# Substitutions in a minibinder against nitrogen regulatory protein P-II

The target was bacterial nitrogen regulatory protein P-II.

Target sequence: MKLVVAIVQDYDANQLLDAITRAGFRATRIGSTGGFLRVGNTTLLIGVEDYQVGRVLRLIEANCRERTEVVQPEIIGDIHEWYPPELVEVTVGGATVFVLDVERFERL

Starting binder sequence: DDDDKGLVFEFFDKDGKEKTYFVPKKDLKKYSTKKKRKKVMKSLAKQFGFDFDEDIDEDSPMFELRAITLIAVALFLKSQGFNVKLPN

Computed backbone of the complex, before any changes:
């Protein structure tokens, strides 16, 4: 059994949670009280079987991509494939993901 | 003043009932130094089977966030009956 831990920005969290739920997974949400954590981050825990990890990682990637502002909207064709956006972490989205191998003590 | 600070886990139990679990700041203070956090992260990496890069900048805010988050996750999993051990 694997536990996927996703640390995402708040504005991605609802979209990701919705996508995770629609795919049939359950998620635990971690918040903070009294400003304990930095403002703007939400953590989700998604418990999955080993064969499901790839699906969850793809959902996270699809919903929490780093945002590069493209100021040239009138660009020709498929140039994006030749020039993948560089991740410049100033104020844009993204996710930090851990995949934990968890051993249940006992199921009663 | 700030004794109610901490992390709140919002989840659904096996019956679909909404539950919460609170990890207070005081339970996380045991890992307040970089040395203690690094020790805990190494232990959790072995238990959970993820890679821990010892060359990561331990002073970075992202290292602290990751460490505190995983410690809180370990406490939550232990509370839910998982076999998780935290170093003293």
């Amino acid at each position: 059994m694997k536990l996927v831990v996703a640390i995402v920005q708040d504005y991605d969290a609802n979209q990701l949670l919705d996508a995770i739920t629609r795919a049939g997974f359950r998620a635990t949400r971690i918040g903070s009280t009294g400003g304990f954590l930095r403002v703007g981050n939400t953590t989700l825990l998604i418990g999955v079987e080993d064969y499901q990890v790839g699906r969850v990682l793809r959902l996270i990637e699809a919903n929490c991509r780093e945002r590069t502002e493209v100021v040239q909207p009138e660009i020709i064709g498929d140039i994006h494939e030749w020039y993948p956006p560089e991740l410049v972490e100033v104020t844009v989205g993204g996710a930090t993901v851990f995949v934990l191998d968890v051993e249940r003590f006992e199921r009663l | 003043d700030d004794d109610d600070k901490g992390l709140v886990f919002e989840f659904f139990d096996k019956d679909g009932k909404e539950k919460t679990y609170f990890v207070p700041k005081k339970d996380l203070k045991k890992y307040s130094t970089k040395k203690k956090r690094k020790k805990v992260m190494k232990s959790l990496a072995k238990q959970f089977g993820f890679d821990f890069d010892e060359d990561i900048d331990e002073d970075s805010p992202m290292f602290e966030l990751r460490a505190i988050t995983l410690i809180a996750v370990a406490l939550f999993l232990k509370s839910q009956g998982f076999n998780v051990k935290l170093p003293n």

Nothing was measured in a laboratory: all structures and outcomes here were computed.

## Leucine 77 to tyrosine

In the starting binder, the first incumbent, helical Leu77 rested against target Leu3. The tyrosine mutant was predicted to bind about as well and was not kept. Tyr77 retained Leu3 and reached target Val102, but binder Phe76 lost target Leu45, so gains and losses may have cancelled.

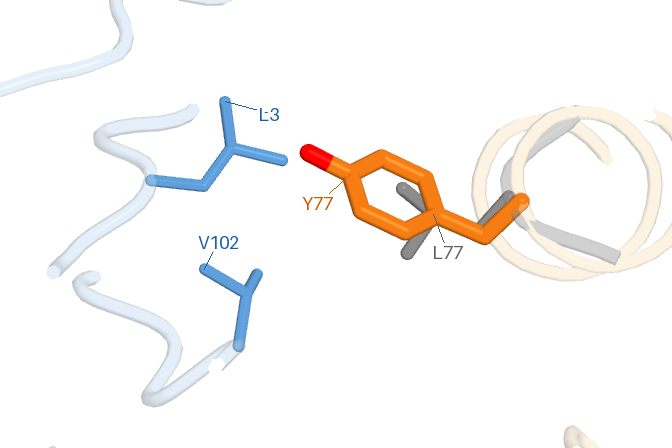
Leucine 77 to tyrosine near target Leu3 and Val102, with the old side chain gray, the new one orange and target residues blue. In every panel, a dashed line is a polar contact in that particular model; the text follows the consensus of the predictions, so the two can differ.

## Lysine 19 to arginine

Binder Lys19, on the second strand, had no stable contact with the target. Arginine was not expected to alter affinity appreciably, and the incumbent stayed. Arg19 found no partner either, as might be expected of a charge-preserving swap outside the interface.

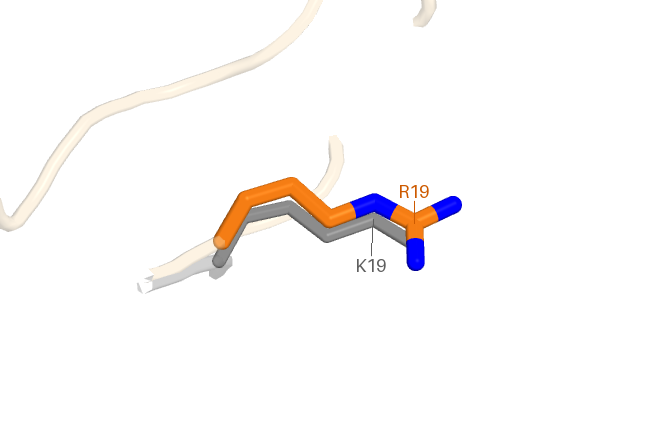
Lysine 19 to arginine, with no target residue near enough to draw.

## Phenylalanine 9 to arginine and glycine 81 to tryptophan

On the binder's first strand, Phe9 lay against target Thr28, Ile30 and Leu45, while loop residue Gly81 grazed target Glu106. Modelled binding fell steeply, and the mutant was dropped. It could not be placed reliably on the target. Putting a charge on a largely hydrophobic patch was a plausible cause, though the bulky tryptophan could also have been responsible.

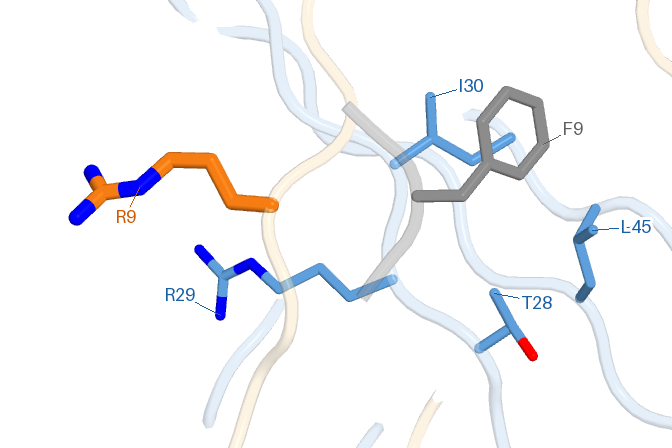
Phenylalanine 9 to arginine, overlaid on the earlier pose, with target Thr28, Arg29, Ile30 and Leu45.

## Phenylalanine 48 to tyrosine

Phe48, in the binder's second helix, touched target Leu100 and formed a backbone hydrogen bond with target Asp101. Predicted engagement was essentially unchanged, so the incumbent stood. Tyr48 preserved both interactions and added target Phe105. The site apparently had room for a hydroxyl on the ring but gained little from it.

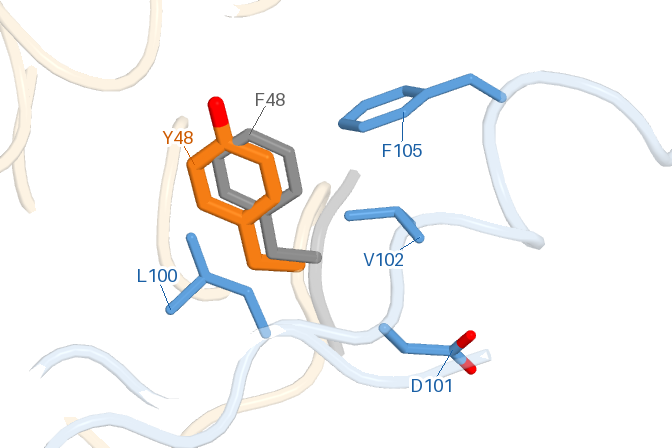
Phenylalanine 48 to tyrosine, with target Leu100, Asp101, Val102 and Phe105.

## Phenylalanine 50 to methionine and phenylalanine 82 to isoleucine

Both binder residues sat in loops, Phe50 against target Phe98 and Leu100, and Phe82 against target Val102 and Arg104. The mutant was computed to be about as good a binder as the incumbent and was set aside. Met50 kept the same partners, while Ile82 moved to target Phe105. Neither position seemed to require an aromatic ring.

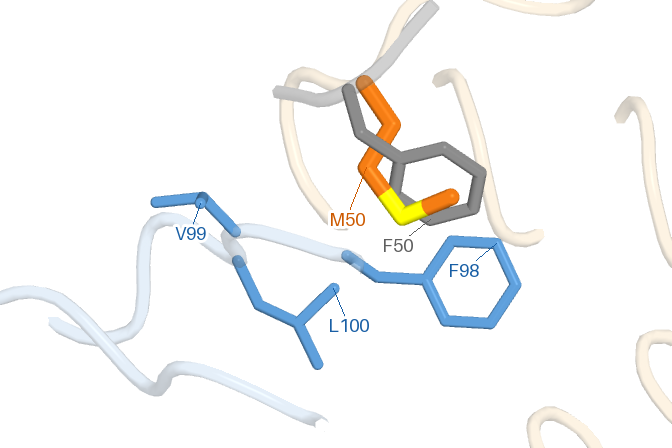
Phenylalanine 50 to methionine, with target Phe98, Val99 and Leu100.

## Phenylalanine 50 to asparagine and leucine 65 to isoleucine

Binder Phe50 covered target Phe98 and Leu100, and Leu65, in the third helix, touched target Leu37. Together the substitutions left expected affinity roughly level, and neither was retained. Asn50 traded hydrophobic packing for a hydrogen bond to the backbone of target Val99, and Ile65 shifted to target Ile7 and Arg38. The original contacts appeared replaceable, although opposing effects could have been hidden.

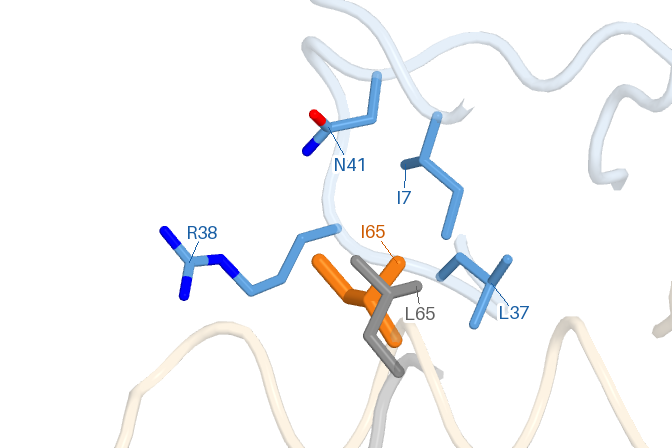
Leucine 65 to isoleucine, with target Ile7, Leu37, Arg38 and Asn41.

## Phenylalanine 11 to leucine

Phe11, on the binder's first strand, leaned on target Thr28. Modelled binding moved neither up nor down to any notable degree, and the incumbent remained. Leu11 made the same contact, suggesting that a smaller hydrophobic side chain sufficed.

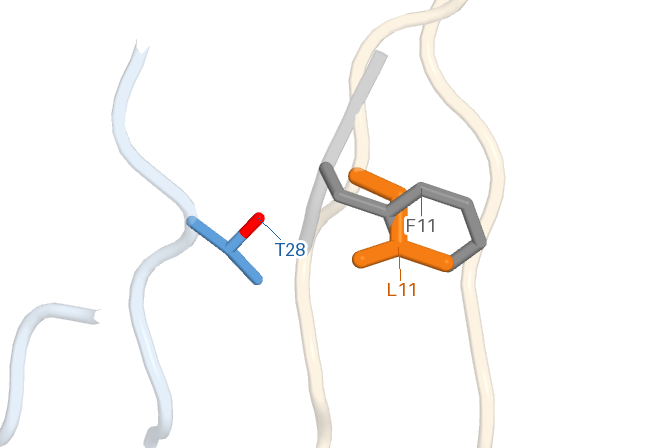
Phenylalanine 11 to leucine, with target Thr28.

## Leucine 65 to glutamate

Binder Leu65 lay against Leu37 in a target loop. With glutamate, predicted engagement intensified greatly, and this mutant became the incumbent. Glu65 formed a salt bridge with target Arg38 and a hydrogen bond with target Asn41. Binder Ile68 took over the Leu37 contact, and binder Lys29 reached target Phe36. The likely explanation was that a polar side chain could satisfy nearby polar groups, which neither leucine nor isoleucine could do.

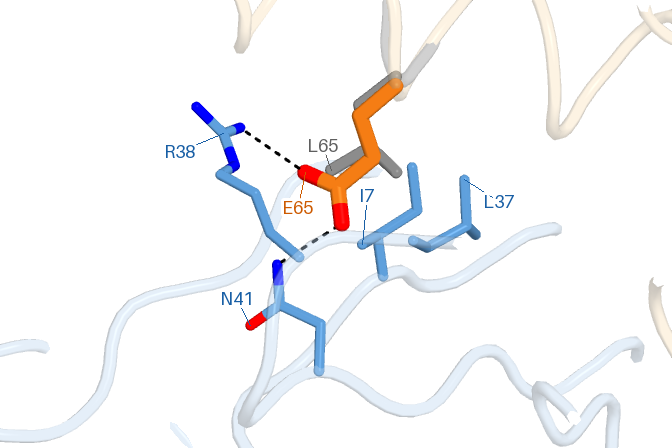
Leucine 65 to glutamate, with target Ile7, Leu37, Arg38 and Asn41.

## Phenylalanine 48 to methionine and proline 61 to glycine

In the new incumbent, Phe48 contacted target Leu100, Val102 and Phe105, while Pro61, in the third helix, brushed target Arg38. The mutant was predicted to be a far worse binder and was discarded. Met48 kept Leu100 and the backbone bond to target Asp101 but lost Val102 and Phe105, and Gly61 still only skimmed Arg38. Losing the ring may have thinned the packing, or glycine may have loosened the helix.

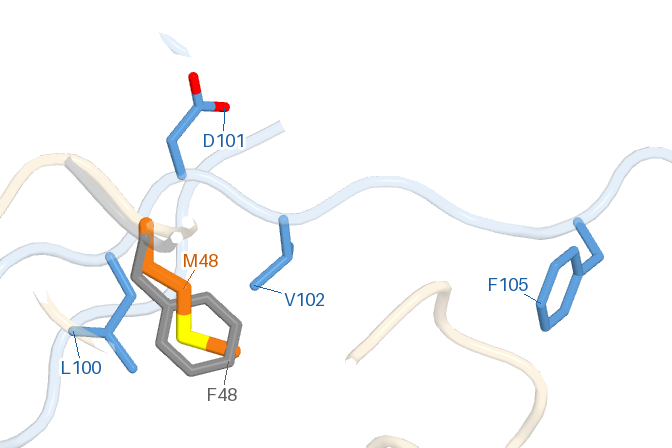
Phenylalanine 48 to methionine, with target Leu100, Asp101, Val102 and Phe105.

## Arginine 66 to lysine

Arg66, in the binder's third helix, lay across target Thr96 and Phe98. Lysine reduced expected affinity and was not adopted. Lys66 touched the same residues, but binder Leu70 lost target Val5 and binder Lys29 lost target Phe36. Since the charge was conserved, arginine's longer reach and flat guanidinium group may have seated the helix better.

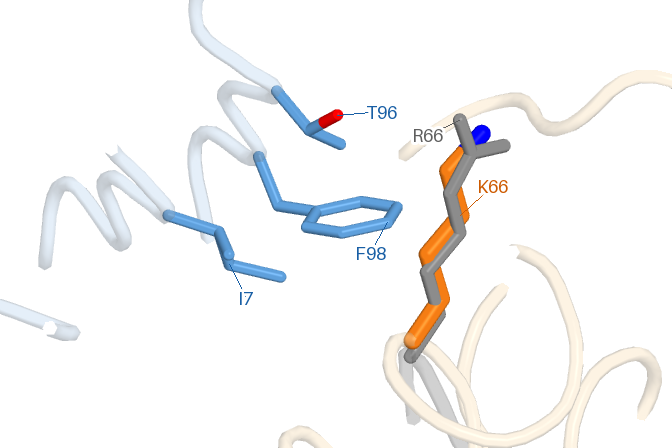
Arginine 66 to lysine, with target Ile7, Thr96 and Phe98.

## Aspartate 13 to glutamate and phenylalanine 48 to histidine

Asp13, on the binder's first strand, made marginal contact with target Arg26, and Phe48 met target Leu100, Val102 and Phe105. Computed binding dropped sharply, leaving the incumbent in place. No trustworthy pose emerged. The smaller, more polar histidine may have suited that hydrophobic patch poorly, but its effect could not be separated from that of Glu13.

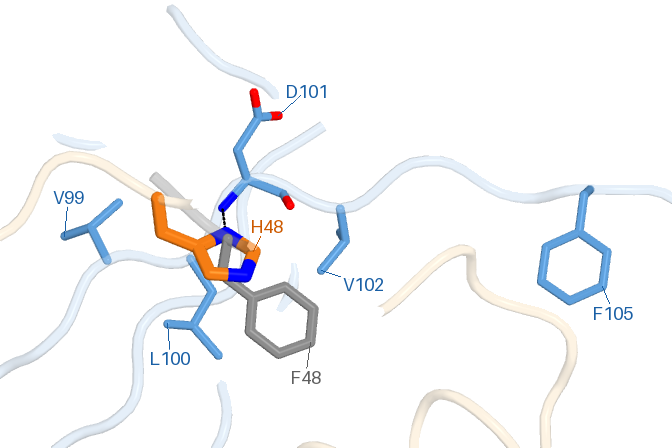
Phenylalanine 48 to histidine, with target Val99, Leu100, Asp101, Val102 and Phe105.

## Valine 8 to leucine and lysine 25 to alanine

Binder Val8 paired through its backbone with target Gly31, and Lys25, in the first helix, touched target Phe36. Predicted engagement strengthened, and the double mutant became the incumbent. Leu8 and Ala25 kept those interactions, while binder Phe22 gained target Thr33 and binder Met41 gained target Phe98. A subtle repacking may have helped, but neither substitution could be credited alone.

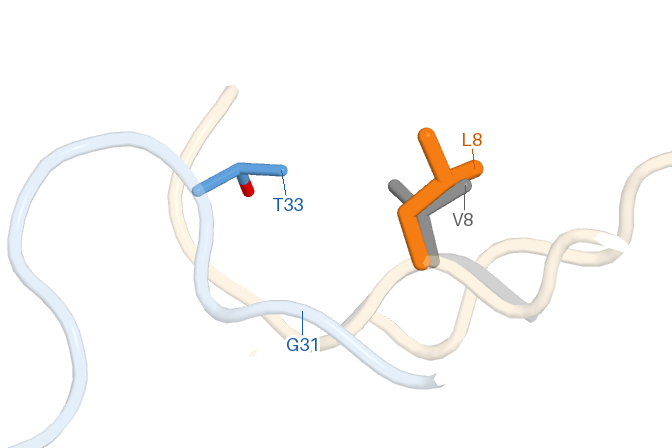
Valine 8 to leucine, with target Gly31 and Thr33.

## Phenylalanine 11 to isoleucine and arginine 66 to proline

Binder Phe11 touched target Thr28, and binder Arg66 touched target Thr96 and Phe98. The mutant was modelled as a much poorer binder and was rejected. The pose shifted, neither new residue held a contact, and binder Leu70 lost target Val5 and Phe98. Proline, which disrupts helices, was the likelier culprit given that position 11 had accepted leucine, though isoleucine was not tested alone.

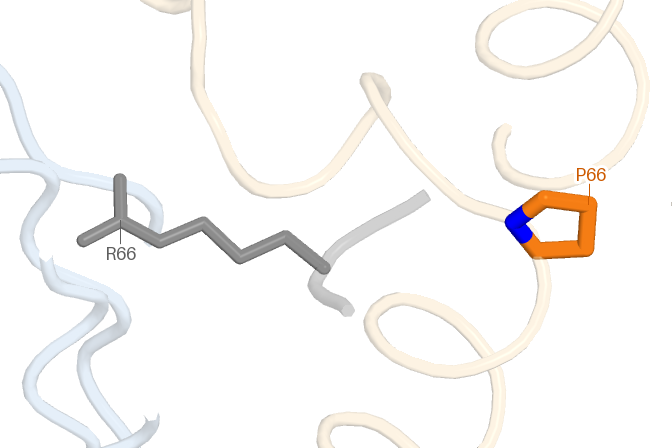
Arginine 66 to proline, with the old binder overlaid on the new pose and no target residue near enough to draw.

## Glycine 6 to leucine

Gly6, on the binder's first strand, hydrogen-bonded through its backbone to target Thr33. Leucine cut expected affinity severely, so glycine stayed. Leu6 kept the backbone pairing and reached target Ser32 and Phe36, but binder Asp4, Lys5 and Leu7 lost contacts with target Thr33, Gly34 and Phe36, respectively. The added side chain probably crowded its neighbours off the target.

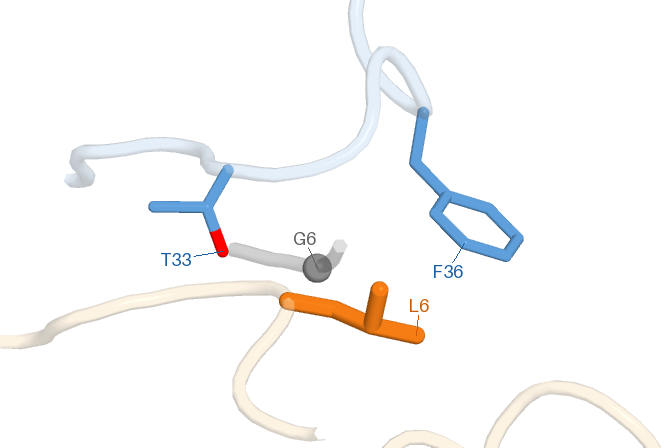
Glycine 6 to leucine, with target Thr33 and Phe36.

## Leucine 7 to valine

On the same binder strand, Leu7 nestled among target Ile30, Ser32, Phe36 and Leu37. Modelled binding declined steeply, and the incumbent was kept. Val7 touched only Leu37, apparently being too short to fill the pocket.

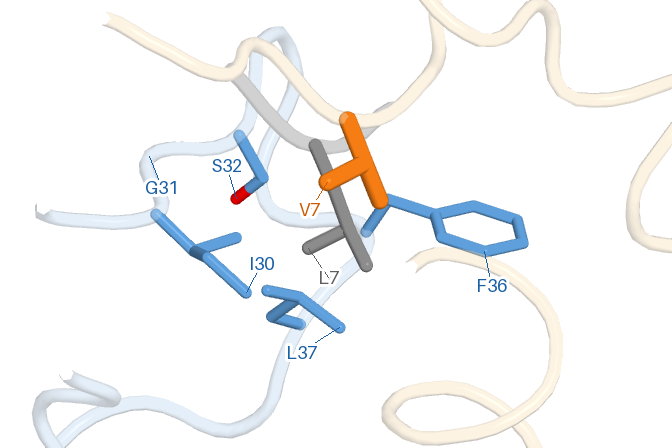
Leucine 7 to valine, with target Ile30, Gly31, Ser32, Phe36 and Leu37.

## Lysine 5 to glutamine

Lys5, in the loop preceding that strand, rested on target Gly34. Predicted engagement held roughly steady, and glutamine was not carried forward. Gln5 kept the contact and added a hydrogen bond to the Gly34 backbone, which may have offered little advantage over bonding to water.

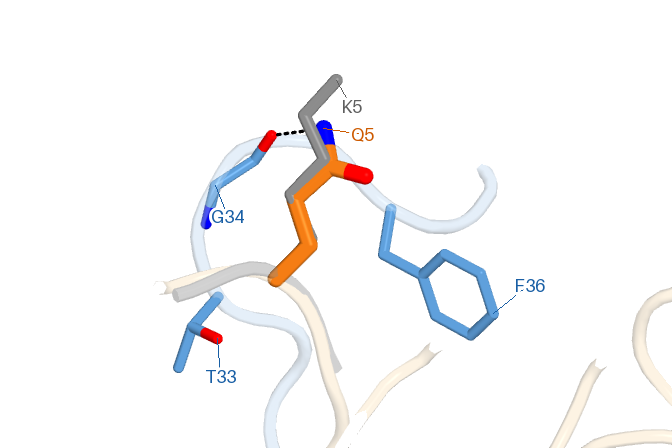
Lysine 5 to glutamine, with target Thr33, Gly34 and Phe36.

## Lysine 46 to arginine and leucine 70 to valine

Lys46, in the binder's second helix, just reached target Arg104, while Leu70, in the third, sat against target Val5 and Phe98. The mutant was predicted to bind far less well than the incumbent and was dropped. Arg46 had no lasting contact, Val70 exchanged its partners for target Ile7, and binder Thr69 lost target Thr43. Shortening the more involved side chain at position 70 seemed the likelier cause, though it was not isolated.

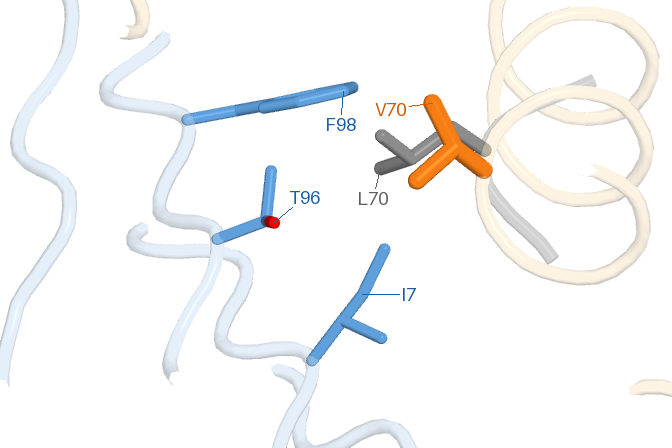
Leucine 70 to valine, with the old binder overlaid on the new pose, beside target Ile7, Thr96 and Phe98.

## Glutamate 65 to glutamine

Binder Glu65 formed a salt bridge with target Arg38 and both touched and hydrogen-bonded to target Asn41. Glutamine barely altered expected affinity, and the incumbent stood. Gln65 gave up the salt bridge, kept the Asn41 interactions and added target Val39. This suggested that hydrogen bonding mattered more here than negative charge.

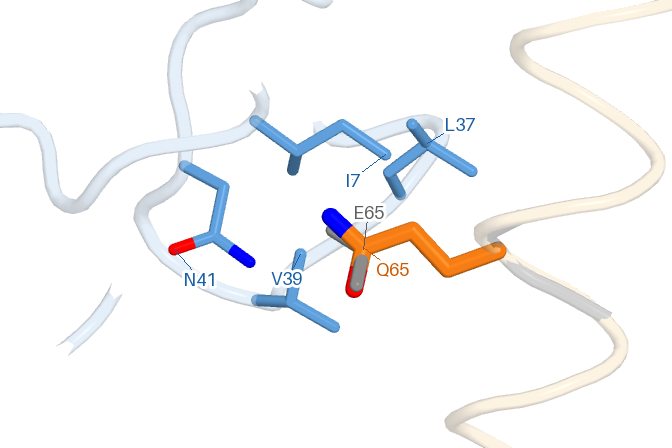
Glutamate 65 to glutamine, with target Ile7, Leu37, Val39 and Asn41.

## The resulting design

The best design overall carried leucine 65 to glutamate, valine 8 to leucine and lysine 25 to alanine. It had a confidently modelled interface and was predicted to bind far better than the starting binder.

Final binder sequence: DDDDKGLLFEFFDKDGKEKTYFVPAKDLKKYSTKKKRKKVMKSLAKQFGFDFDEDIDEDSPMFEERAITLIAVALFLKSQGFNVKLPN

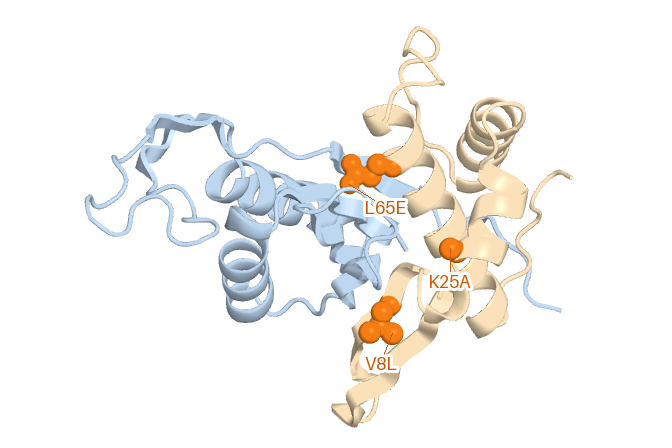
The final complex, with the target pale blue, the binder pale orange and side chains that differ from the start as orange spheres.

## What the predictions favored

The predictions favored a binder strand paired through its backbone with target Arg29, Gly31 and Thr33. Along it, they preferred glycine at position 6, leucine at 7 to fill the pocket beside target Phe36, and probably a large hydrophobic residue at 9.

In the binder's third helix, the clearest modelled gain came from a polar residue at position 65 that could hydrogen-bond to target Asn41, with glutamate and glutamine serving about equally. Arginine was preferred to lysine at 66, over target Thr96 and Phe98. Paired substitutions pointed less firmly to leucine at 70, phenylalanine or tyrosine at 48 against target Leu100 and Phe105, and the combination of Leu8 and Ala25. Binder positions 5, 11, 19, 50, 77 and 82 tolerated some change.

The predictions argued against adding bulk at binder position 6 or shortening the side chain at 7 and, more tentatively, against a charge at 9, a smaller residue at 48 or 70, and proline at 66.